# Nanobody swaps against TsaE

The target is tRNA threonylcarbamoyladenosine biosynthesis protein TsaE from Actinomycetota, possibly one domain of it.

Target sequence: MHLEILSESPGMTIELGKNFSKILTGGDIIIFSGELGGGKTTFISGLAGGLGVRENLSSPSFTILNQYQAGKLKLVHIDFYRLDGIDEFDNIGLDDHIYDSSSVICIEWGEKIQEYIKKDYLNICFNYIIEDGDSINKRIITFNSSNSYWDKKLAKLKKVLARVDIKYI

Starting nanobody, numbered sequentially along the chain: EVQLVESGGGLVQAGGSLRLSCVASGISVRYRNMAWYRQPPGNERDWVATINTGGTFYADSVKGRFTVSRDNAKNTLYLQMNSLEPEDTATYYCWDTRYRIWGQGTLVTVSS

The predicted pose of the binder on its target:
Amino acid sequence: MHLEILSESPGMTIELGKNFSKILTGGDIIIFSGELGGGKTTFISGLAGGLGVRENLSSPSFTILNQYQAGKLKLVHIDFYRLDGIDEFDNIGLDDHIYDSSSVICIEWGEKIQEYIKKDYLNICFNYIIEDGDSINKRIITFNSSNSYWDKKLAKLKKVLARVDIKYI
Amino acid sequence: EVQLVESGGGLVQAGGSLRLSCVASGISVRYRNMAWYRQPPGNERDWVATINTGGTFYADSVKGRFTVSRDNAKNTLYLQMNSLEPEDTATYYCWDTRYRIWGQGTLVTVSS
């Protein structure tokens, strides 16, 4: 399944994250890919707010992994930007988080380790656009699923987006 | 000037194969978020496949039959289409996410 959304601003990217959180349940895994500065952490901040996280969320580029309490759920935010893949997978105990049914797992630069994830996951890719001169704050956010679990959840997301008049292709 | 030019369409019998090409100019296809769409006669344009840094992704109707790929040296995006069915008859379009541009399309006709 495929959704592509033009985000007009960082504020819209936050609102997209909030609306996306409405379809999340414990055990869900999301892999974030795309360009540096493309809006991954901004989107995850909105997602965290939508789940009820009260802390300010920052990218765990140096800590590798941060955890946040979100009511009955736990938000696990991981950043593989500074890591070179497989050898660090076991060092951070990623399996313990992936198989925790109370956790929602957000992995920035997660394409580096996606072949080692044995559960269904969603891919979200962030890119800049080139338009007229006022496009510096604009991003393309592309949602893709290769499995029936996330296909069903993305169909629910389409209904959520329609209710708040967010357009997609 | 940025252009996408599709080619490789034609008439093929059901069960046959075609490889579509999308030659890019003015941009590099390397690492880009690009896609194939198709427009069946009298219908809306439908998503077929995507290639980006997160991987390759396919519509359910083409999964296992179609493969998207790129050749950076030729600056070309490919769509390999196998086990073609009459329902695959459409004009196929290449899409670049960053410039938000289409190619002109290439017609694929699958006969029974």
């Amino acid at each position: 399944m495929h959704l592509e959304i033009l985000s007009e601003s960082p504020g819209m990217t936050i609102e997209l994250g909030k609306n996306f959180s409405k379809i999340l349940t414990g055990g869900d895994i999301i892999i974030f890919s795309g360009e540096l500065g493309g809006g991954k952490t901004t989107f995850i901040s909105g997602l965290a707010g939508g789940l009820g996280v009260r802390e300010n969320l920052s990218s765990p580029s140096f800590t590798i992994l941060n955890q946040y309490q979100a009511g009955k759920l736990k938000l696990v935010h991981i950043d593989f930007y500074r890591l070179d893949g497989i050898d660090e997978f076991d060092n951070i105990g990623l399996d313990d988080h992936i198989y925790d049914s109370s956790s929602v797992i957000c992995i920035e630069w997660g394409e580096k380790i996606q072949e080692y994830i044995k559960k269904d996951y969603l891919n979200i890719c962030f890119n800049y656009i080139i338009e007229d001169g006022d496009s510096i704050n604009k991003r393309i956010i592309t949602f893709n699923s290769s499995n029936s679990y996330w296909d069903k959840k993305l169909a629910k997301l389409k209904k959520v987006l329609a209710r708040v008049d967010i357009k997609y292709i | 000037e940025v252009q996408l030019v599709e080619s490789g369409g034609g008439l093929v019998q059901a069960g046959g194969s075609l490889r579509l090409s999308c030659v890019a100019s003015g941009i590099s296809v390397r690492y880009r978020n690009m896609a194939w769409y198709r427009q069946p006669p009298g219908n809306e344009r439908d998503w077929v496949a995507t290639i980006n840094t997160g991987g390759t992704f396919y519509a359910d109707s083409v999964k296992g039959r179609f493969t998207v790929s790129r050749d950076n040296a030729k600056n070309t995006l490919y769509l390999q289409m196998n086990s073609l069915e009459p329902e695959d008859t459409a004009t196929y379009y290449c899409w670049d996410t960053r410039y938000r541009i289409w190619g002109q399309g290439t017609l694929v006709t699958v006969s029974s």

Every structure and effect on binding here is a computational prediction, not a measurement.

## Round 1: glycine 54 to aspartate, threonine 97 to aspartate, tyrosine 99 to proline

Do these swaps damage binding?

They do, severely, by prediction. In the starting binder, the backbone of Gly54 in CDR2 hydrogen-bonds to target Ser33 and Gln114. In CDR3, Thr97 grazes target Glu4, and Tyr99 rests on target Ile130. The variant has no reliable placement, but added acids and a constrained loop are plausible causes.

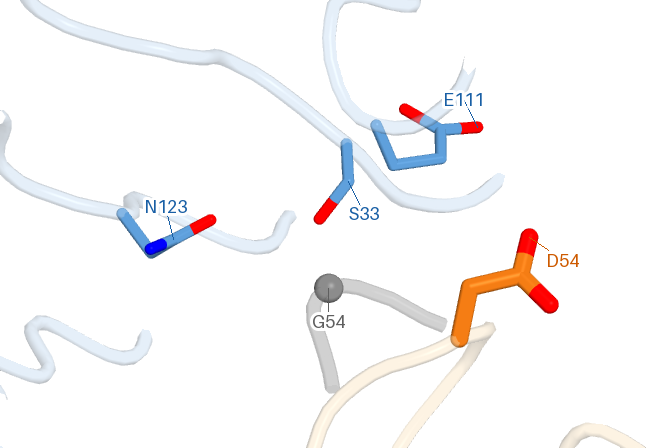
Glycine 54 to aspartate, overlaid on the earlier pose near target Ser33 and Glu111, with old side chains gray, new ones orange and target residues blue. In every panel, a dashed line is a polar contact in that particular model; the text counts only contacts that most of the models share.

## Round 2: tyrosine 99 to serine, arginine 100 to methionine

Would these CDR3 swaps help or hurt?

They hurt predicted binding. Methionine keeps arginine's packing on target Ile140, but serine gives up target Ile130 and only brushes Glu131. Losing the ring's hydrophobic cover may be the cost, though arginine's charge disappears too.

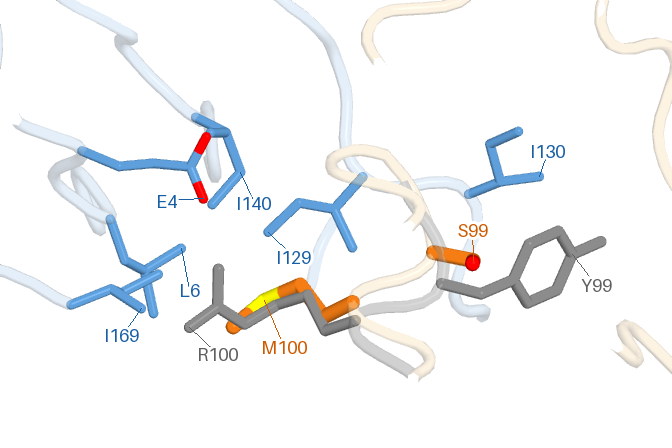
Tyrosine 99 to serine and arginine 100 to methionine, near target Ile130 and Ile140.

## Round 3: threonine 50 to phenylalanine, phenylalanine 57 to tyrosine

Does this CDR2 variant gain or lose affinity?

It is predicted to lose a great deal. The binder's Thr50 hydrogen-bonds to target His2, and its Phe57 lies against target Asn123 and Asn144. Both swaps add bulk against these strands and may crowd them, though the new contacts cannot be trusted.

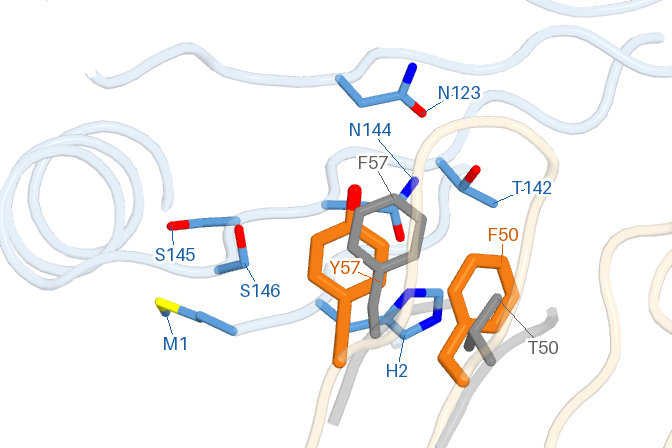
Threonine 50 to phenylalanine and phenylalanine 57 to tyrosine, near target His2, Asn123 and Asn144.

## Round 4: asparagine 33 to tyrosine, phenylalanine 57 to serine

Would this pair be a gain or a loss?

A large predicted loss, with no dependable pose. The binder's Asn33, in CDR1, hydrogen-bonds to target Asn127 and Thr142. Tyrosine may be too big for that polar spot, while serine removes the packing ring at 57.

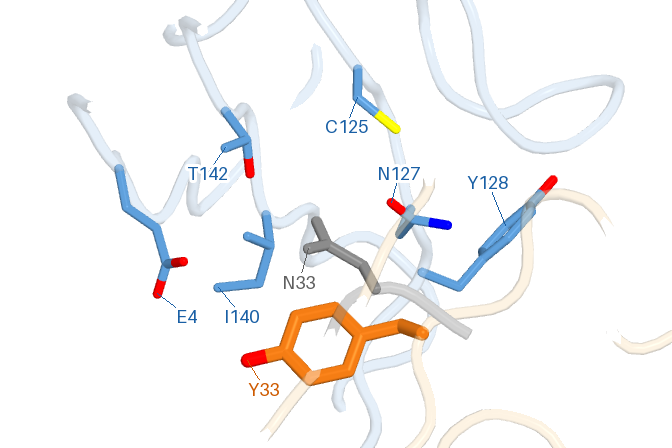
Asparagine 33 to tyrosine, near target Asn127 and Thr142.

## Round 5: threonine 50 to histidine, tyrosine 58 to phenylalanine, arginine 98 to leucine

How does this variant bind compared with the best design so far?

Far more weakly, the prediction says, and its position is uncertain. The binder's Arg98 forms a salt bridge with target Glu35, packs on Ile129 and Ile130, and hydrogen-bonds backbone to backbone with Ile130. Leucine drops the charge, but another ring at 50 may be the trouble. The binder's Tyr58 only skims target Met1.

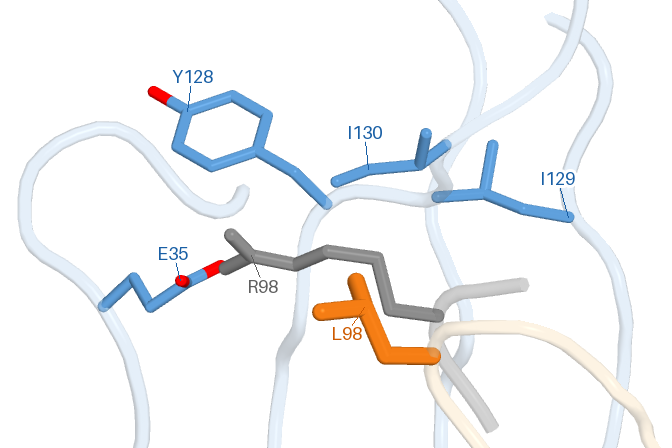
Arginine 98 to leucine, near target Glu35, Ile129 and Ile130.

## Round 6: glycine 54 to lysine, threonine 56 to serine, tyrosine 99 to glutamate

Do these swaps affect binding?

They seem to: predicted binding drops sharply, leaving no credible pose. The binder's Thr56 hardly reaches target Ser146, making the other swaps likelier suspects. Either charge at 54 now accompanies a large loss, perhaps for lack of room, but both variants also remove the ring that covers target Ile130.

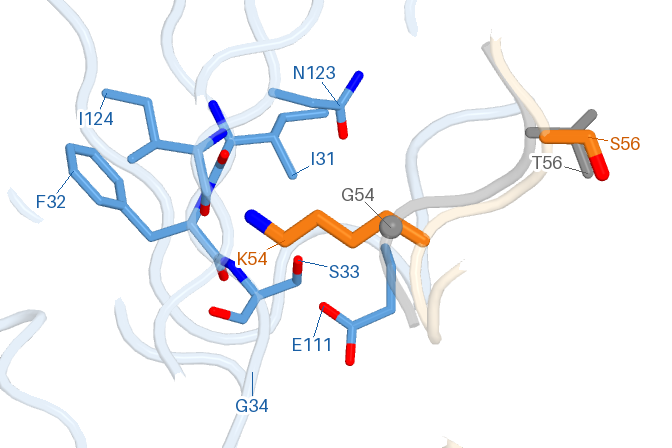
Glycine 54 to lysine and threonine 56 to serine, overlaid on the earlier pose near target Ser33 and Glu111.

## Round 7: asparagine 33 to histidine, threonine 53 to arginine, phenylalanine 57 to threonine

Is this combination harmful to binding?

It is; modelled binding suffers badly. The binder's Thr53, in CDR2, hydrogen-bonds to the backbone of target Gly34, a close approach that may not accommodate arginine. Position 33 also grows and 57 loses its ring. With no settled pose, the cause stays open.

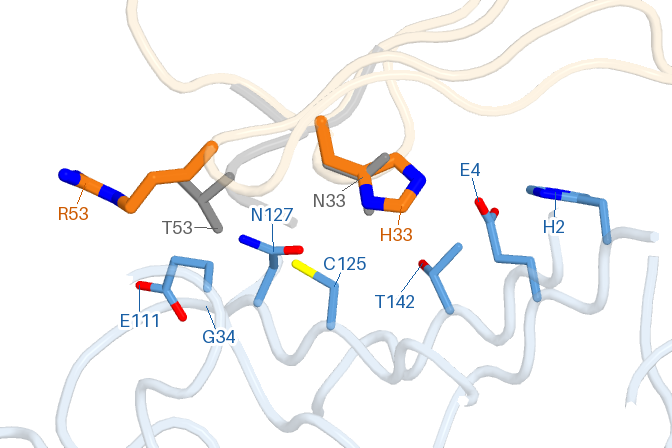
Asparagine 33 to histidine and threonine 53 to arginine, overlaid on the earlier pose near target Gly34 and Asn127.

## Round 8: asparagine 33 to serine, threonine 53 to proline, glycine 55 to leucine

Would these swaps help or hurt the interaction?

They help, by prediction, and this becomes the best design so far. Where glycine makes no steady contact, the binder's Leu55 packs on target Glu111, Gln114 and Asn123. Nearby, binder Asn52 gains a hydrogen bond to Asn123, and binder Phe57 extends to target Tyr121 and Ser145.

The serine and proline touch only lightly, giving up their predecessors' hydrogen bonds, and binder Gly54 loses its bond to Gln114. The wider CDR2 packing probably outweighs these losses.

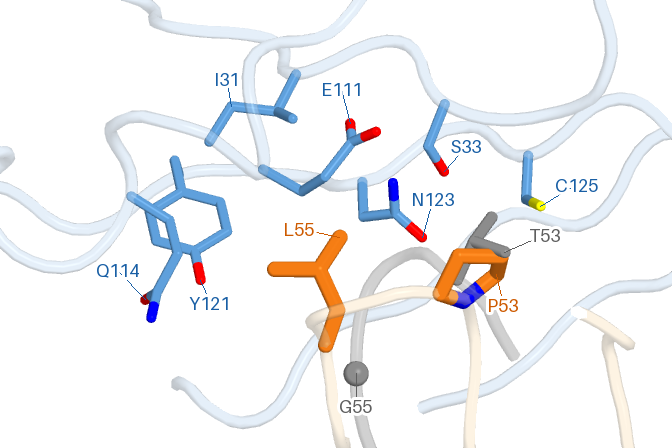
Glycine 55 to leucine and threonine 53 to proline, near target Glu111, Gln114 and Asn123.

## Round 9: phenylalanine 57 to tyrosine, tyrosine 58 to glycine, tyrosine 99 to leucine

Does affinity rise or fall with these swaps?

Predicted affinity falls steeply, and no convincing pose emerges. Tyrosine adds a hydroxyl to the closely packed ring at 57. Glycine may loosen the backbone at 58, which now hydrogen-bonds to target Ser146, and leucine may cover target Ile130 less well than a ring.

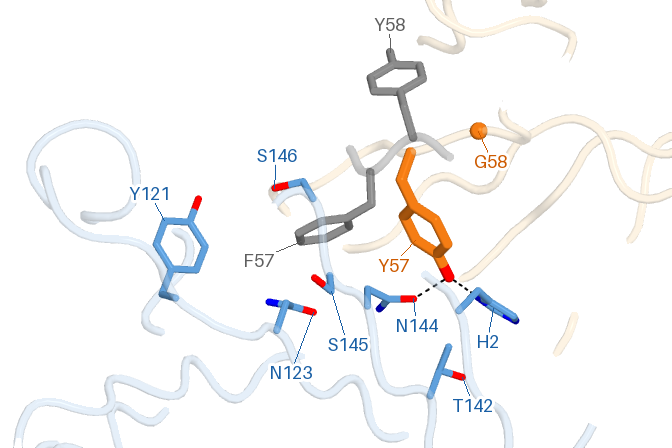
Phenylalanine 57 to tyrosine and tyrosine 58 to glycine, near target Tyr121, Asn144 and Ser146.

## Round 10: asparagine 52 to tyrosine, leucine 55 to proline

Are these CDR2 swaps a gain or a loss?

A heavy computed loss, with the binder's placement unresolved. Its Asn52 hydrogen-bonds to target Asn123 and packs on Cys125, where tyrosine may not fit. Proline lacks leucine's reach toward target Glu111 and Gln114 and could distort the turn.

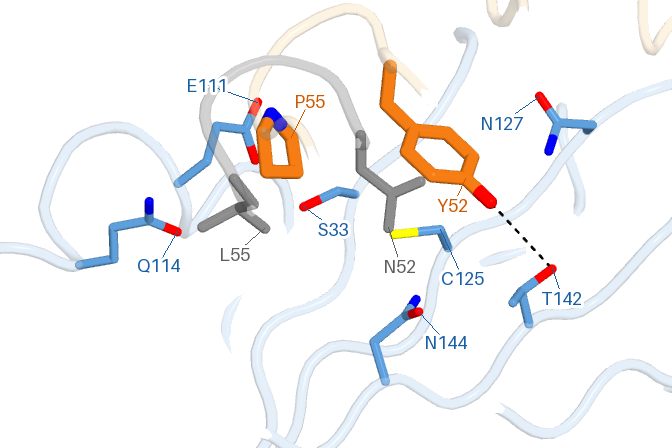
Asparagine 52 to tyrosine and leucine 55 to proline, near target Glu111, Gln114 and Cys125.

## Round 11: tyrosine 31 to glycine, arginine 98 to lysine

How does this variant compare with the best design so far?

It is predicted to bind more tightly, and both swaps carry forward. Lysine keeps the salt bridge to target Glu35, the packing on Tyr128 and Ile130 and the backbone bond, but leaves Ile129. Position 31, in CDR1, makes no steady contact either way. The binder's Ser33 gains a hydrogen bond to target Asn127, perhaps because that loop relaxes; otherwise the contacts explain little.

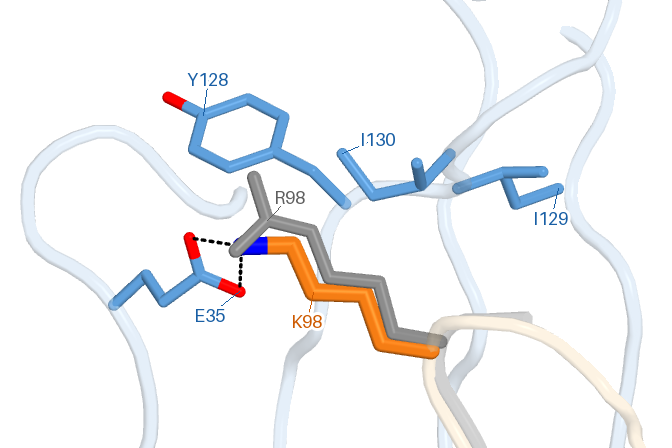
Arginine 98 to lysine, near target Glu35, Tyr128 and Ile130.

## Round 12: serine 33 to threonine, leucine 55 to glycine, lysine 98 to arginine

Does this trio change binding?

It appears to: modelled binding is much weaker. Threonine keeps the bond to target Asn127, and arginine keeps the salt bridge while regaining target Ile129. Glycine, however, loses leucine's packing, and binder Phe57 leaves target Tyr121. Binder Asp60 also sits near the like-charged target Asp151. Although Gly54 recovers its bond to target Gln114, the thinner CDR2 packing probably matters more.

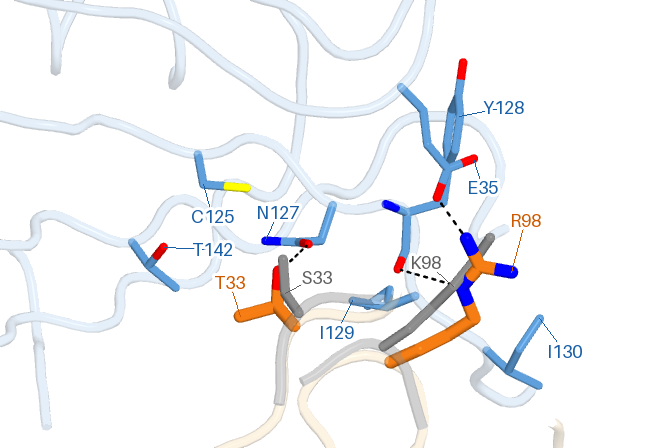
Serine 33 to threonine and lysine 98 to arginine, near target Asn127, Glu35 and Ile129.

## Round 13: serine 33 to asparagine, threonine 97 to tyrosine, lysine 98 to phenylalanine

Do these swaps impair binding?

They do, greatly, in the prediction. Asparagine keeps the bond to target Asn127. Tyrosine trades threonine's packing on target Ile140 for Glu4, Thr142 and a hydrogen bond to His2. Phenylalanine keeps the backbone bond but loses the salt bridge.

Meanwhile, binder Thr50 loses its bond to His2, Phe57 leaves target Tyr121, and Asp60 nears target Asp151. The two rings may nudge the whole binder out of position.

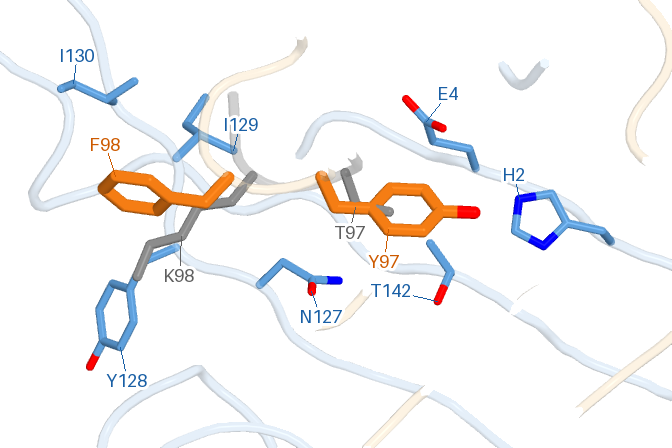
Threonine 97 to tyrosine and lysine 98 to phenylalanine, near target His2, Asn127 and Ile130.

## Round 14: threonine 50 to isoleucine, proline 53 to leucine, phenylalanine 57 to arginine

Would these CDR2 swaps help or hurt?

They are expected to hurt badly, and no trustworthy pose results. Isoleucine adds bulk by target His2, leucine enlarges a residue that just grazes target Glu111 and Cys125, and arginine replaces the ring against target Tyr121 with a flexible charge. Any could be responsible.

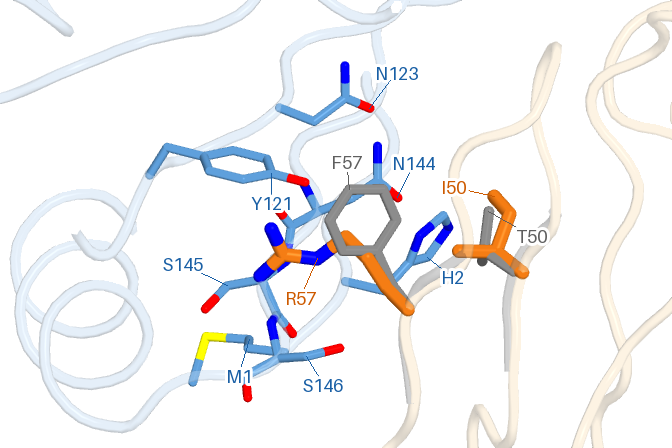
Threonine 50 to isoleucine and phenylalanine 57 to arginine, overlaid on the earlier pose near target His2 and Tyr121.

## Round 15: serine 33 to asparagine, proline 53 to serine, lysine 98 to glycine

Does this variant gain or lose affinity?

It gains predicted affinity and becomes the best design so far. The binder's Asn33 hydrogen-bonds to target Thr142 as well as Asn127 and packs on Cys125. Its Ser53 packs on target Glu111, and its Asn52 gains a bond to target Ser33.

Glycine keeps only the backbone bond to target Ile130, and binder Thr50 loses its bond to target His2. Neither that bond nor the Glu35 salt bridge therefore seems essential, and the richer polar network may compensate.

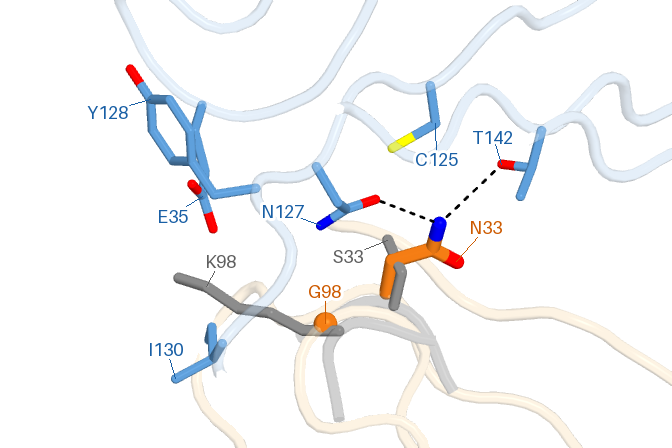
Serine 33 to asparagine and lysine 98 to glycine, near target Asn127, Thr142 and Ile130.

## Which design comes out best?

The round 15 design does, with a confidently modelled interface and far better predicted binding than the start. Its net swaps are tyrosine 31 to glycine, threonine 53 to serine, glycine 55 to leucine and arginine 98 to glycine.

Final sequence: EVQLVESGGGLVQAGGSLRLSCVASGISVRGRNMAWYRQPPGNERDWVATINSGLTFYADSVKGRFTVSRDNAKNTLYLQMNSLEPEDTATYYCWDTGYRIWGQGTLVTVSS

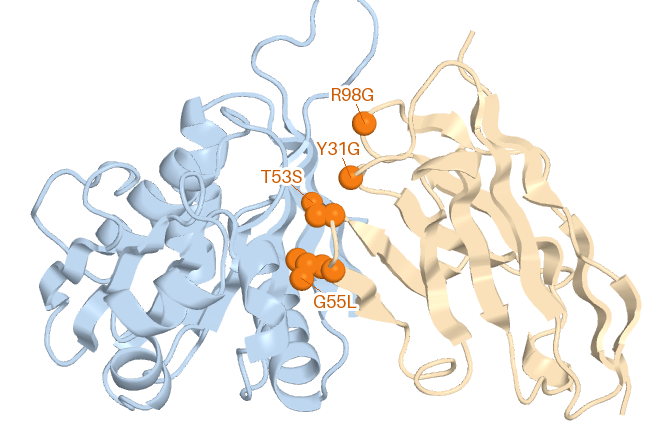
The final complex, with the target pale blue, the binder pale orange and side chains that differ from the start as orange spheres.

## What does this target want from a binder?

The predictions favor broad CDR2 packing: Leu55 against target Glu111, Gln114 and Asn123, and Phe57 against target Tyr121, Asn123, Asn144 and Ser145. Beside it, they favor compact polar side chains, with Asn33 bonding to target Asn127 and Thr142, and Asn52 to target Ser33 and Asn123.

In CDR3, they favor Tyr99 on target Ile130, a backbone bond to it from 98, where no side chain is needed, and Thr97 and Arg100 on target Ile140, the arginine also pairing with Glu4. Framework Tyr37 and Trp47, never varied, hold target Met1 and His2, while Tyr58 and Lys63 bond to target Ser146.

They disfavor extra bulk at binder positions 33, 50, 52, 53 and 97, charge at 54, and replacing Leu55, Phe57 or Tyr99. Because every round combines swaps, each preference remains an inference.